The site on this target, a Sel1 repeat protein from Aurantimonadaceae, poses a problem of mixed chemistry. It is largely helical, with aliphatic and aromatic side chains lying beside an aspartate, a histidine and a glutamine. A binder has to cover the greasy surface while finding partners for any polar groups it takes out of water. Every structure and binding effect described here is a computed prediction, and none should be taken as an experimental result.

The target sequence is: MARFELLDGDFGTALGLAAPIGETLFAMGLRYASGRDGETDLVSAHMYFNLADQMGAEEASVHRQDVAAMMTKTEIGRALRLAREWLARN

The starting binder, a nanobody of 124 residues, is: QVQLVESGGGLVQTGDSLRLSCAASGRTFSEYFMGWFRQAPGKERELVAAITRVLSLTYYADFAKGRFTISRDNAKNMLYLRMSSLKPEDTAVYYCAATGGDPAYPGEENFDYWGQGTQVTVSS

Backbone model:
Amino acid sequence: MARFELLDGDFGTALGLAAPIGETLFAMGLRYASGRDGETDLVSAHMYFNLADQMGAEEASVHRQDVAAMMTKTEIGRALRLAREWLARN
Amino acid sequence: QVQLVESGGGLVQTGDSLRLSCAASGRTFSEYFMGWFRQAPGKERELVAAITRVLSLTYYADFAKGRFTISRDNAKNMLYLRMSSLKPEDTAVYYCAATGGDPAYPGEENFDYWGQGTQVTVSS
Repeated sequence: MARFELLDGDFGTALGLAAPIGETLFAMGLRYASGRDGETDLVSAHMYFNLADQMGAEEASVHRQDVAAMMTKTEIGRALRLAREWLARN
Repeated sequence: QVQLVESGGGLVQTGDSLRLSCAASGRTFSEYFMGWFRQAPGKERELVAAITRVLSLTYYADFAKGRFTISRDNAKNMLYLRMSSLKPEDTAVYYCAATGGDPAYPGEENFDYWGQGTQVTVSS
């Protein structure tokens, strides 16, 4: 009974079988971190891993640290500003 | 803590290829930023290549670009260095190194754990 009522009330949630926002942001981070010759958009990757971490994706922090290890301080600063701007819009 | 043991060194000829391996013991290998360093007689130890924890992003010293490939296998706790087109100036002791810290760029002072080294000698 309660299960079926939750499915009725959760029908929109079940239809929205999209990954939680943290997993979606993490997947974006992975996409930007990859590249043909090891070349990446590290600023975007850092931003998305940072946001994914804040939204509960467990592995996002270590992935963010990986991209950060290959970035300059200026690039990290830009990525942090982009993450704050994203949070302000959402 | 991690313990590192290198292998695969030896005597080879100019133009040969060689693969170095580094076996890591202990838990949490995937938490370490890893690198290969080398030290020739009378010279300072220098970075050869480095690789990040999980994304396997890599850095190569200029002399290694196009000739050497660093890789890791987190399931096997192994770090590798494939060296091709070897030259006499590549003669050195090669060291595996690891850090759990967050270096901005790989450098000797940023690595906490070191193997004992493996000798590579490249003859003319």

Numbering runs sequentially along each chain and follows no antibody scheme. At the start, the binder's CDR2 loop supplies most of the contacts. Thr52 and the backbones of Arg53, Val54 and Leu55 hydrogen-bond to the target's Asp66, which also forms a salt bridge with Arg53. The loop's side chains cover target residues Val62, His63, Val67 and Met70, while Asp102 in CDR3 rests against the target's Gln65.

The first round tries T58Q in CDR2, and computed binding is essentially unchanged. Threonine only grazes the target's Met70, and the longer glutamine does the same, apparently finding no partner for its amide. The starting design remains the running best.

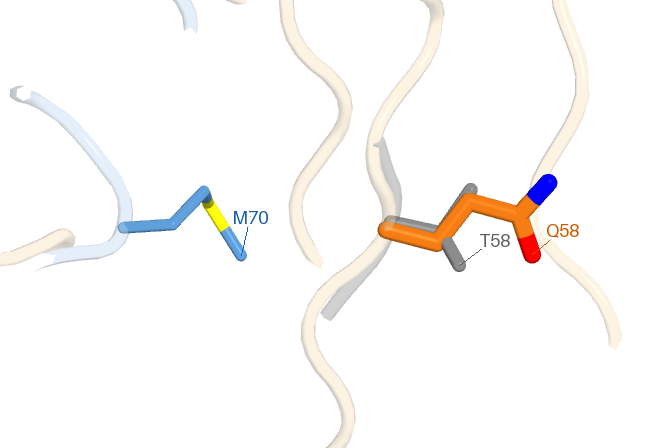
T58Q beside the target's Met70, with the old side chain in gray, the new one in orange and target residues in blue. Throughout, dashed lines are the polar contacts of just the one model drawn; some don't hold up in repeat predictions, and the text doesn't count them.

With T58W, the design scores far below the running best. The light touch on Met70 gives way to a complex that cannot be modelled reliably. Since glutamine is tolerated here, the rigid bulk of the indole may be the difficulty, though there is no trustworthy structure to confirm it.

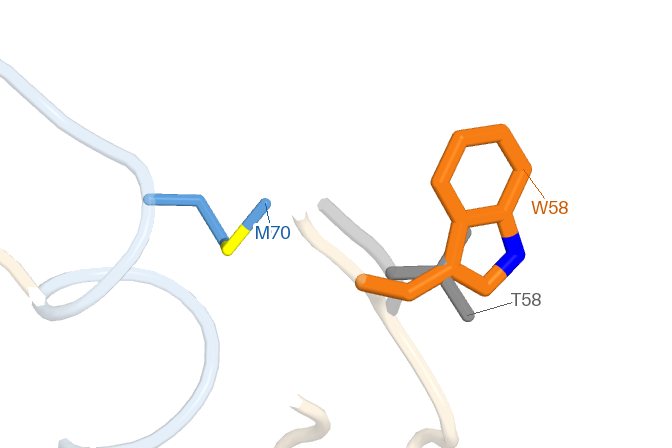
T58W and the target's Met70.

Round three makes the CDR3 replacement P106R, and predicted affinity increases. Neither proline nor arginine holds a steady contact with the target, and the binder's Asp102 loses Gln65, so the contacts do not explain the gain. Removing the proline ring frees the backbone and restores an amide hydrogen, which could help the loop settle. Arg106 joins the running best.

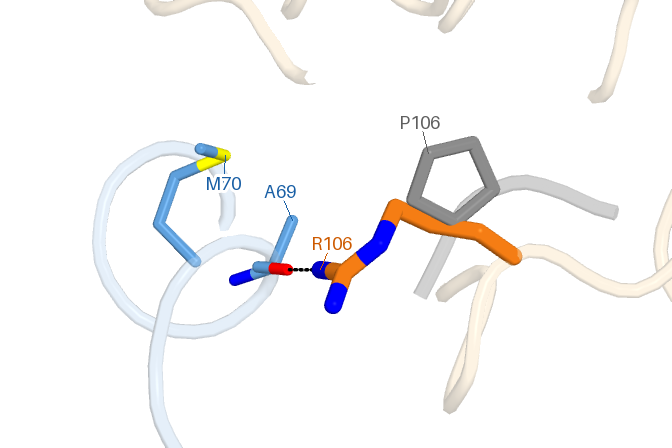
P106R with the target's Ala69 and Met70.

Computed binding goes down when R106I follows. Isoleucine brushes the target's Met70, where arginine had no stable contact, but this brings no net benefit. Simply being rid of proline may not be the whole story: the position seems to prefer a long, flexible polar side chain to a branched hydrophobic one. Arginine stays.

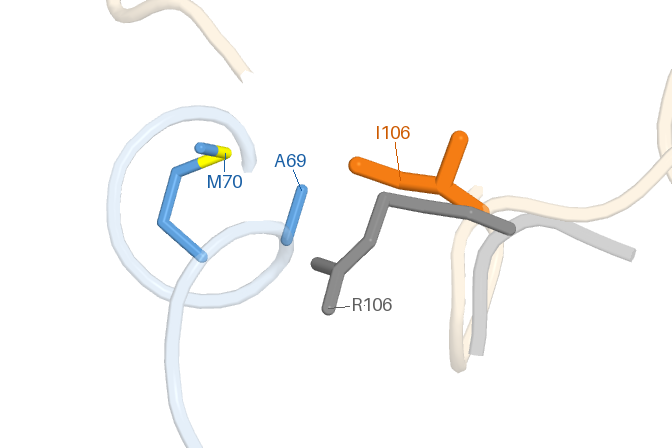
R106I with the target's Ala69 and Met70.

Back in CDR2, L55S scores far below the running best. Leu55 lies against the target's His63 and Asp66 and hydrogen-bonds to the latter through its backbone; with serine, the binder has no dependable placement. Serine could in principle make the same backbone bond, so the loss of the hydrophobic side chain is the likelier cause.

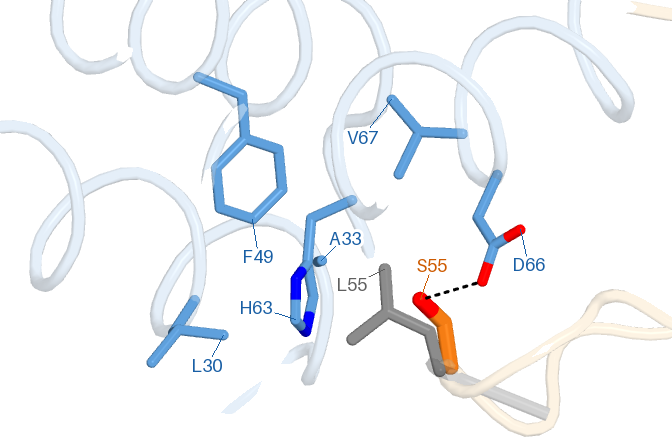
L55S among target residues Leu30, Ala33, Phe49, His63, Asp66 and Val67.

Round six tries L55F, and predicted affinity decreases sharply. The ring keeps leucine's contacts and the backbone bond, and also reaches the target's Leu30, Ala33, Phe49 and Val67. In CDR3, Asp102 regains Gln65, while Arg106 meets Ala69 and bonds to the backbone of Met71. However, the binder's Leu57 loses Val67. Perhaps the ring crowds its neighbor out of a shared hydrophobic patch. Taken with serine, this suggests that position 55 needs a hydrophobe of about leucine's size, and that more contacts need not mean a better fit.

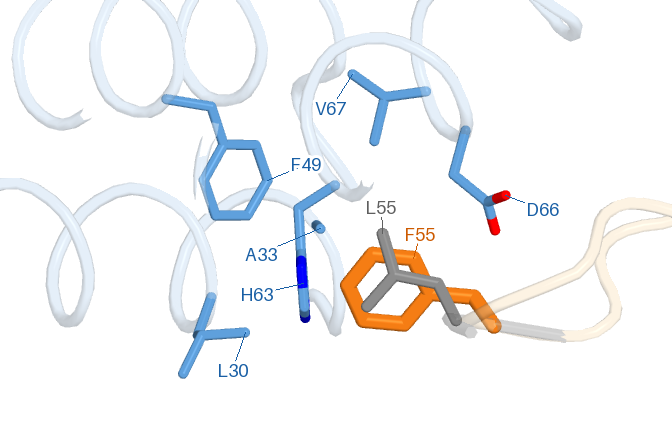
L55F among target residues Leu30, Ala33, Phe49, His63, Asp66 and Val67.

The CDR1 replacement F33H scores above the running best. Phenylalanine touches the target's Ala69, and histidine keeps that contact while adding Asp66. A smaller, polar ring plausibly makes a better neighbor for a carboxylate, although no hydrogen bond between them appears. The binder's Leu55 gives up its packing against Asp66, but CDR3 engages more fully: Asp102 meets Gln65, Pro103 meets Ala69, and Arg106 bonds to the backbone of Met70. His33 is carried forward.

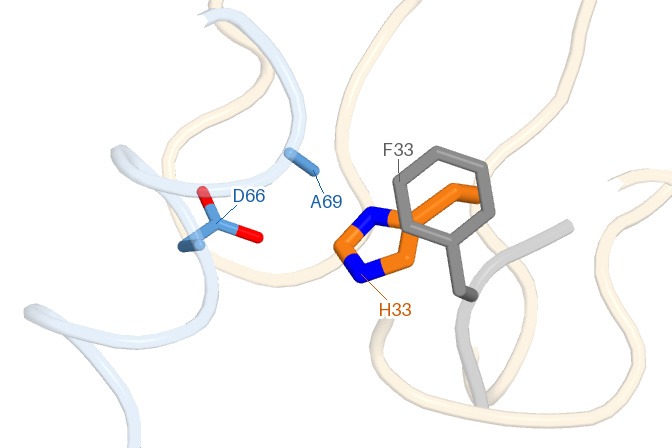
F33H with the target's Asp66 and Ala69.

In round eight, A104S in CDR3 sends computed binding steeply down. Alanine just reaches the target's Ala68 and Ile76, whereas serine has no lasting contact, and a backbone-to-backbone hydrogen bond between the binder's Arg106 and the target's Met71 disappears. A hydroxyl may be unwelcome beside these apolar groups, or may shift the loop, though such small contact changes account poorly for so large an effect.

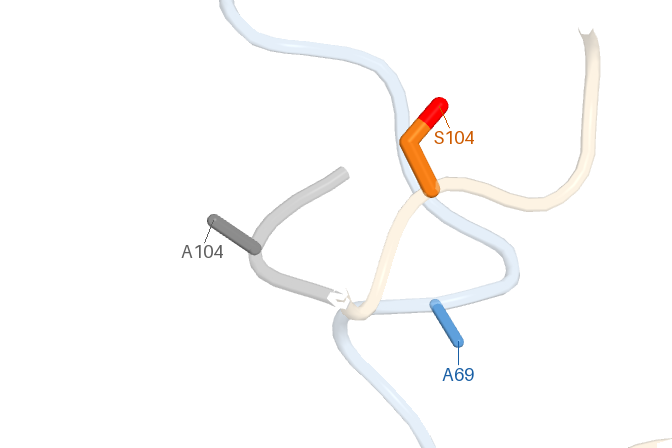
A104S near the target's Ala69, with the old binder laid onto the new pose.

The next round combines S56D, D102E, A104D and R106A, and the result scores far below the running best. Asp56 skims the target's Asp66 as serine did, and Glu102 keeps Gln65. Asp104 loses alanine's light contacts, while Ala106 gives up arginine's hold on Met70 and Met71 and merely grazes Ala69. Elsewhere, Pro103 leaves Ala69 and Leu55 returns to Asp66. Added negative charge near the target's aspartate and a loosened CDR3 are both plausible causes, but no single replacement can be blamed.

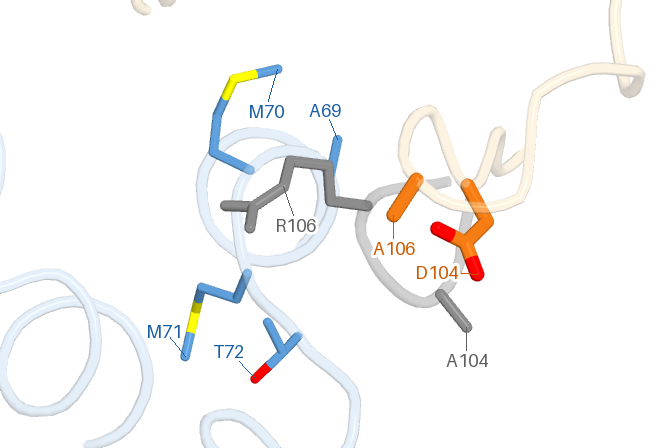
R106A and A104D with the target's Ala69, Met70, Met71 and Thr72.

Predicted affinity decreases with P103G alone. The proline ring sits against the target's Ala69, which glycine hardly reaches. Further along CDR3, Arg106 loses its packing against Met70 and its backbone bond to Met71. In this version of the loop, proline's rigidity may help hold those contacts in register, and the running best keeps it.

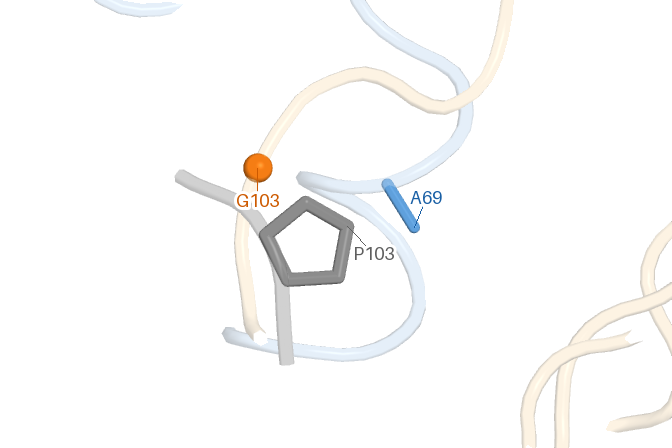
P103G and the target's Ala69.

Round eleven brings V54Y to CDR2, and computed binding goes down a long way. Valine contacts the target's His63 and Asp66; tyrosine trades His63 for Val62. Its own backbone bond to Asp66 survives, but that of neighboring Arg53 is lost. The large ring probably distorts the turn that presents backbone amides to the carboxylate.

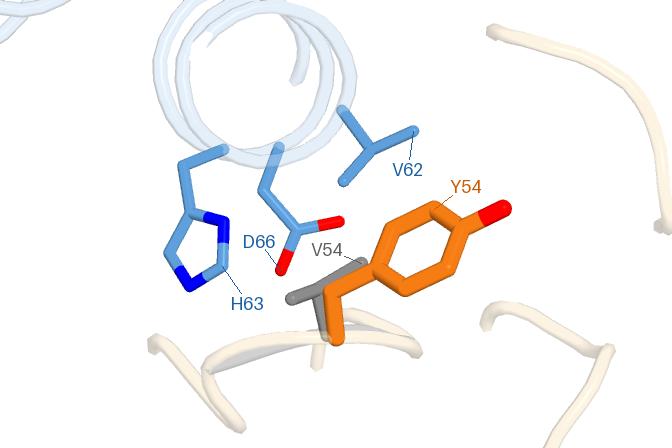
V54Y with the target's Val62, His63 and Asp66.

Together, L55S, L57E, Y59F and P103H score far below the running best. Beforehand, Leu55 contacts the target's Phe49 and His63, Leu57 covers Val67, Tyr59 lies on Met70 and Pro103 on Ala69. Afterwards, the binding mode is too uncertain to read. L55S alone had that effect earlier and may be enough here, and a glutamate facing Val67 is unlikely to help. Little can be concluded about the other two replacements.

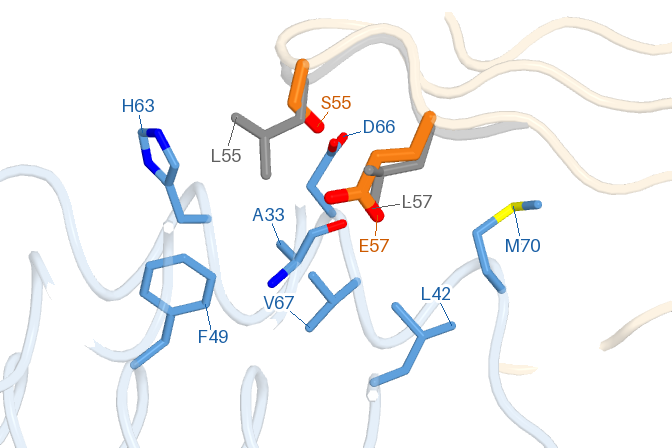
L57E and L55S laid onto the earlier design's pose, with target residues Ala33, Leu42, Phe49, His63, Asp66, Val67 and Met70.

V54I adds a single methylene group, and predicted affinity decreases. Isoleucine reproduces valine's contacts with the target's His63 and Asp66, backbone bond included. The visible cost is in CDR3, where Arg106 again loses its packing against Met70 and its backbone bond to Met71. The extra bulk may tilt the binder enough to disturb this particular CDR3, which would mean the two loops are coupled.

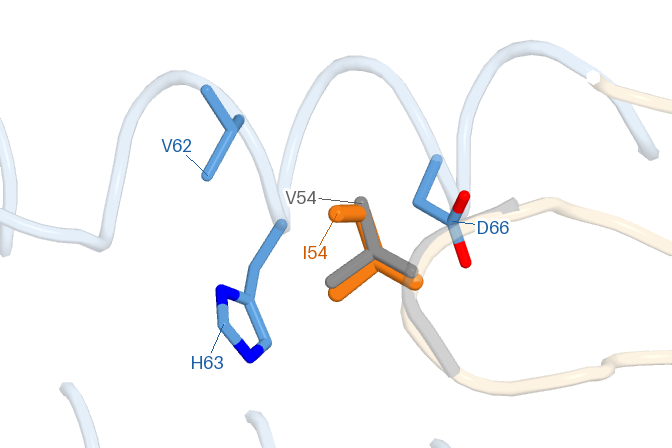
V54I with the target's Val62, His63 and Asp66.

Round fourteen introduces L57F, Y59E, Y105V and R106E, and computed binding goes down heavily. Phe57 spreads from the target's Val67 onto Asp66 and Met70, but the other three positions disengage: 59 from Met70, 105 from Lys73, and 106 from Met70 and Met71. Arg53 gains Val62 and Leu55 gains Asp66, yet His33 and Val54 lose their packing against Asp66, and Thr52 leaves Met70. The methionine thus loses several partners, two of them replaced by carboxylates ill suited to covering it. That may be the problem, although the four effects cannot be separated.

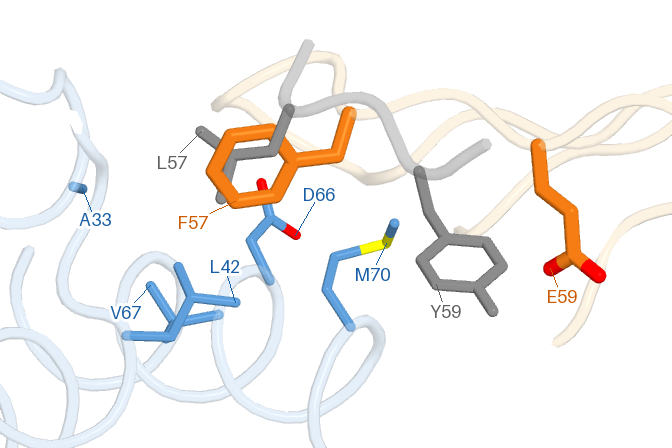
L57F and Y59E with target residues Ala33, Leu42, Asp66, Val67 and Met70.

The combination of V54I, P103G, Y105V and F111Y scores above the running best. Ile54 adds the target's Val62 to His63 and Asp66. Where Tyr105 leaned on Lys73, Val105 lies against Ala69 and Met70 and makes a backbone-to-backbone hydrogen bond with Ala69. Gly103 only brushes Ala69, and position 111 has no steady contact before or after. Asp102 slips from Gln65, and Arg106 releases Met70.

Each of the first three replacements has already appeared in a losing design, so context evidently matters. One reading is that glycine lets CDR3 bring valine onto the helix, taking over from the arginine contacts that V54I and P103G each disturbed. No variant isolates the cause, and all four enter the running best.

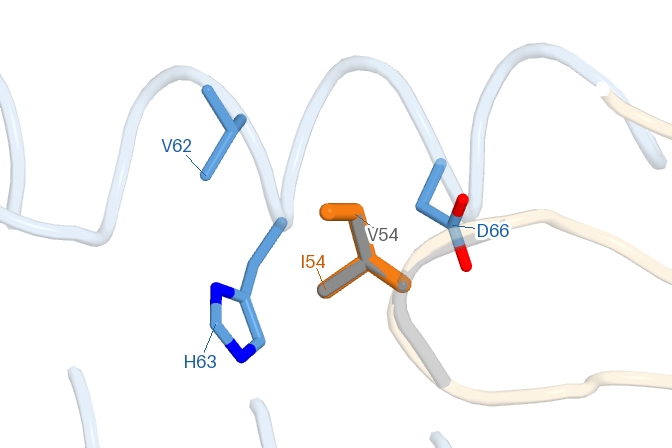
V54I with the target's Val62, His63 and Asp66.

With R53K, I54V, L57I and D102E, predicted affinity decreases. Lys53 keeps the backbone bond to the target's Asp66, and Val54 keeps all of isoleucine's contacts. Ile57 holds Val67 and Met70 but exchanges Ala33 for Leu42, while Glu102 loses aspartate's faint touch on Gln65. These conservative changes may add up to a poorer fit, but the contacts single out no culprit, and none is kept.

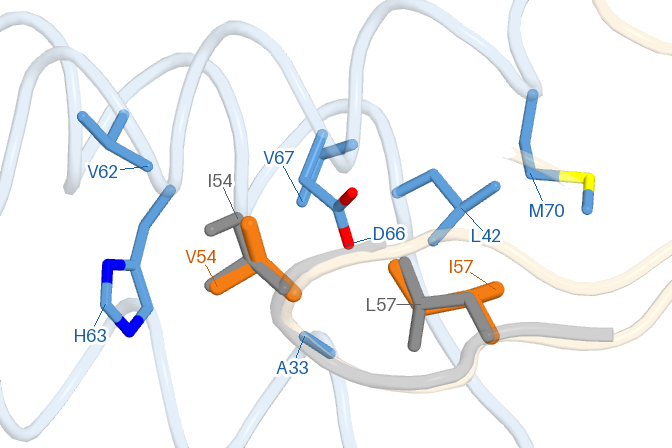
L57I and I54V with target residues Ala33, Leu42, Val62, His63, Asp66, Val67 and Met70.

Computed binding goes down markedly with V105F. Phenylalanine still contacts the target's Ala69 and Met70, but the backbone bond to Ala69 is gone, and Arg106's renewed bond to the Met70 backbone does not compensate. Tyrosine also lacked the Ala69 bond, suggesting that an aromatic ring keeps the main chain too far from the helix. Valine looks necessary among these choices but not sufficient, since it made no steady contact in round fourteen.

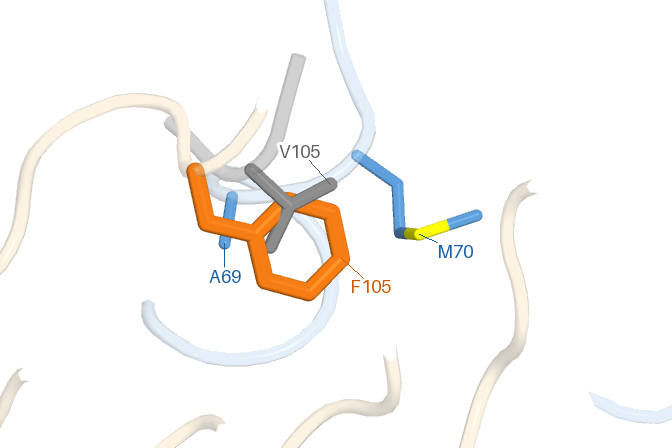
V105F with the target's Ala69 and Met70.

The overall best is the design from round fifteen, which carries F33H, V54I, P103G, Y105V, P106R and F111Y. It scores far above the starting nanobody, and its interface is predicted with confidence.

Its sequence is: QVQLVESGGGLVQTGDSLRLSCAASGRTFSEYHMGWFRQAPGKERELVAAITRILSLTYYADFAKGRFTISRDNAKNMLYLRMSSLKPEDTAVYYCAATGGDGAVRGEENYDYWGQGTQVTVSS

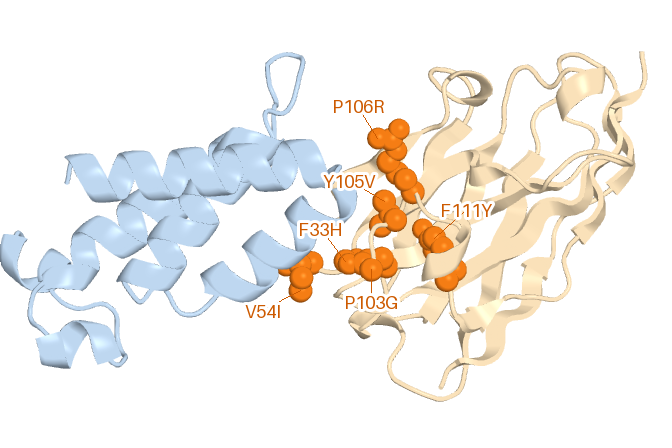
The whole final complex, with the target in pale blue, the binder in pale orange and side chains that differ from the start as orange spheres.

For this target, the predictions favor a binder organized around Asp66, with hydrogen bonds from Thr52 and the backbone of binder residues 53 to 55, and the polar ring of His33 alongside. Around that center they favor medium aliphatic side chains: isoleucine or valine at 54, depending on CDR3, against the target's Val62 and His63; Leu55 against Phe49 and His63; and Leu57 over Ala33, Val67 and Met70. The binder's Tyr59 helps cover that methionine. In CDR3, the preference is for a compact Val105 whose backbone can bond to the target's Ala69, in a loop with Gly103, Ala104 and Arg106.

The predictions argue against bulky aromatics at binder positions 54, 55, 58 and 105, and against serine at 55 or 104. Added carboxylates also look unpromising, though they appear only in combinations. Above all, the modelled interface rewards side chains that fit closely enough to preserve the backbone hydrogen bonds, with CDR2 and CDR3 judged together.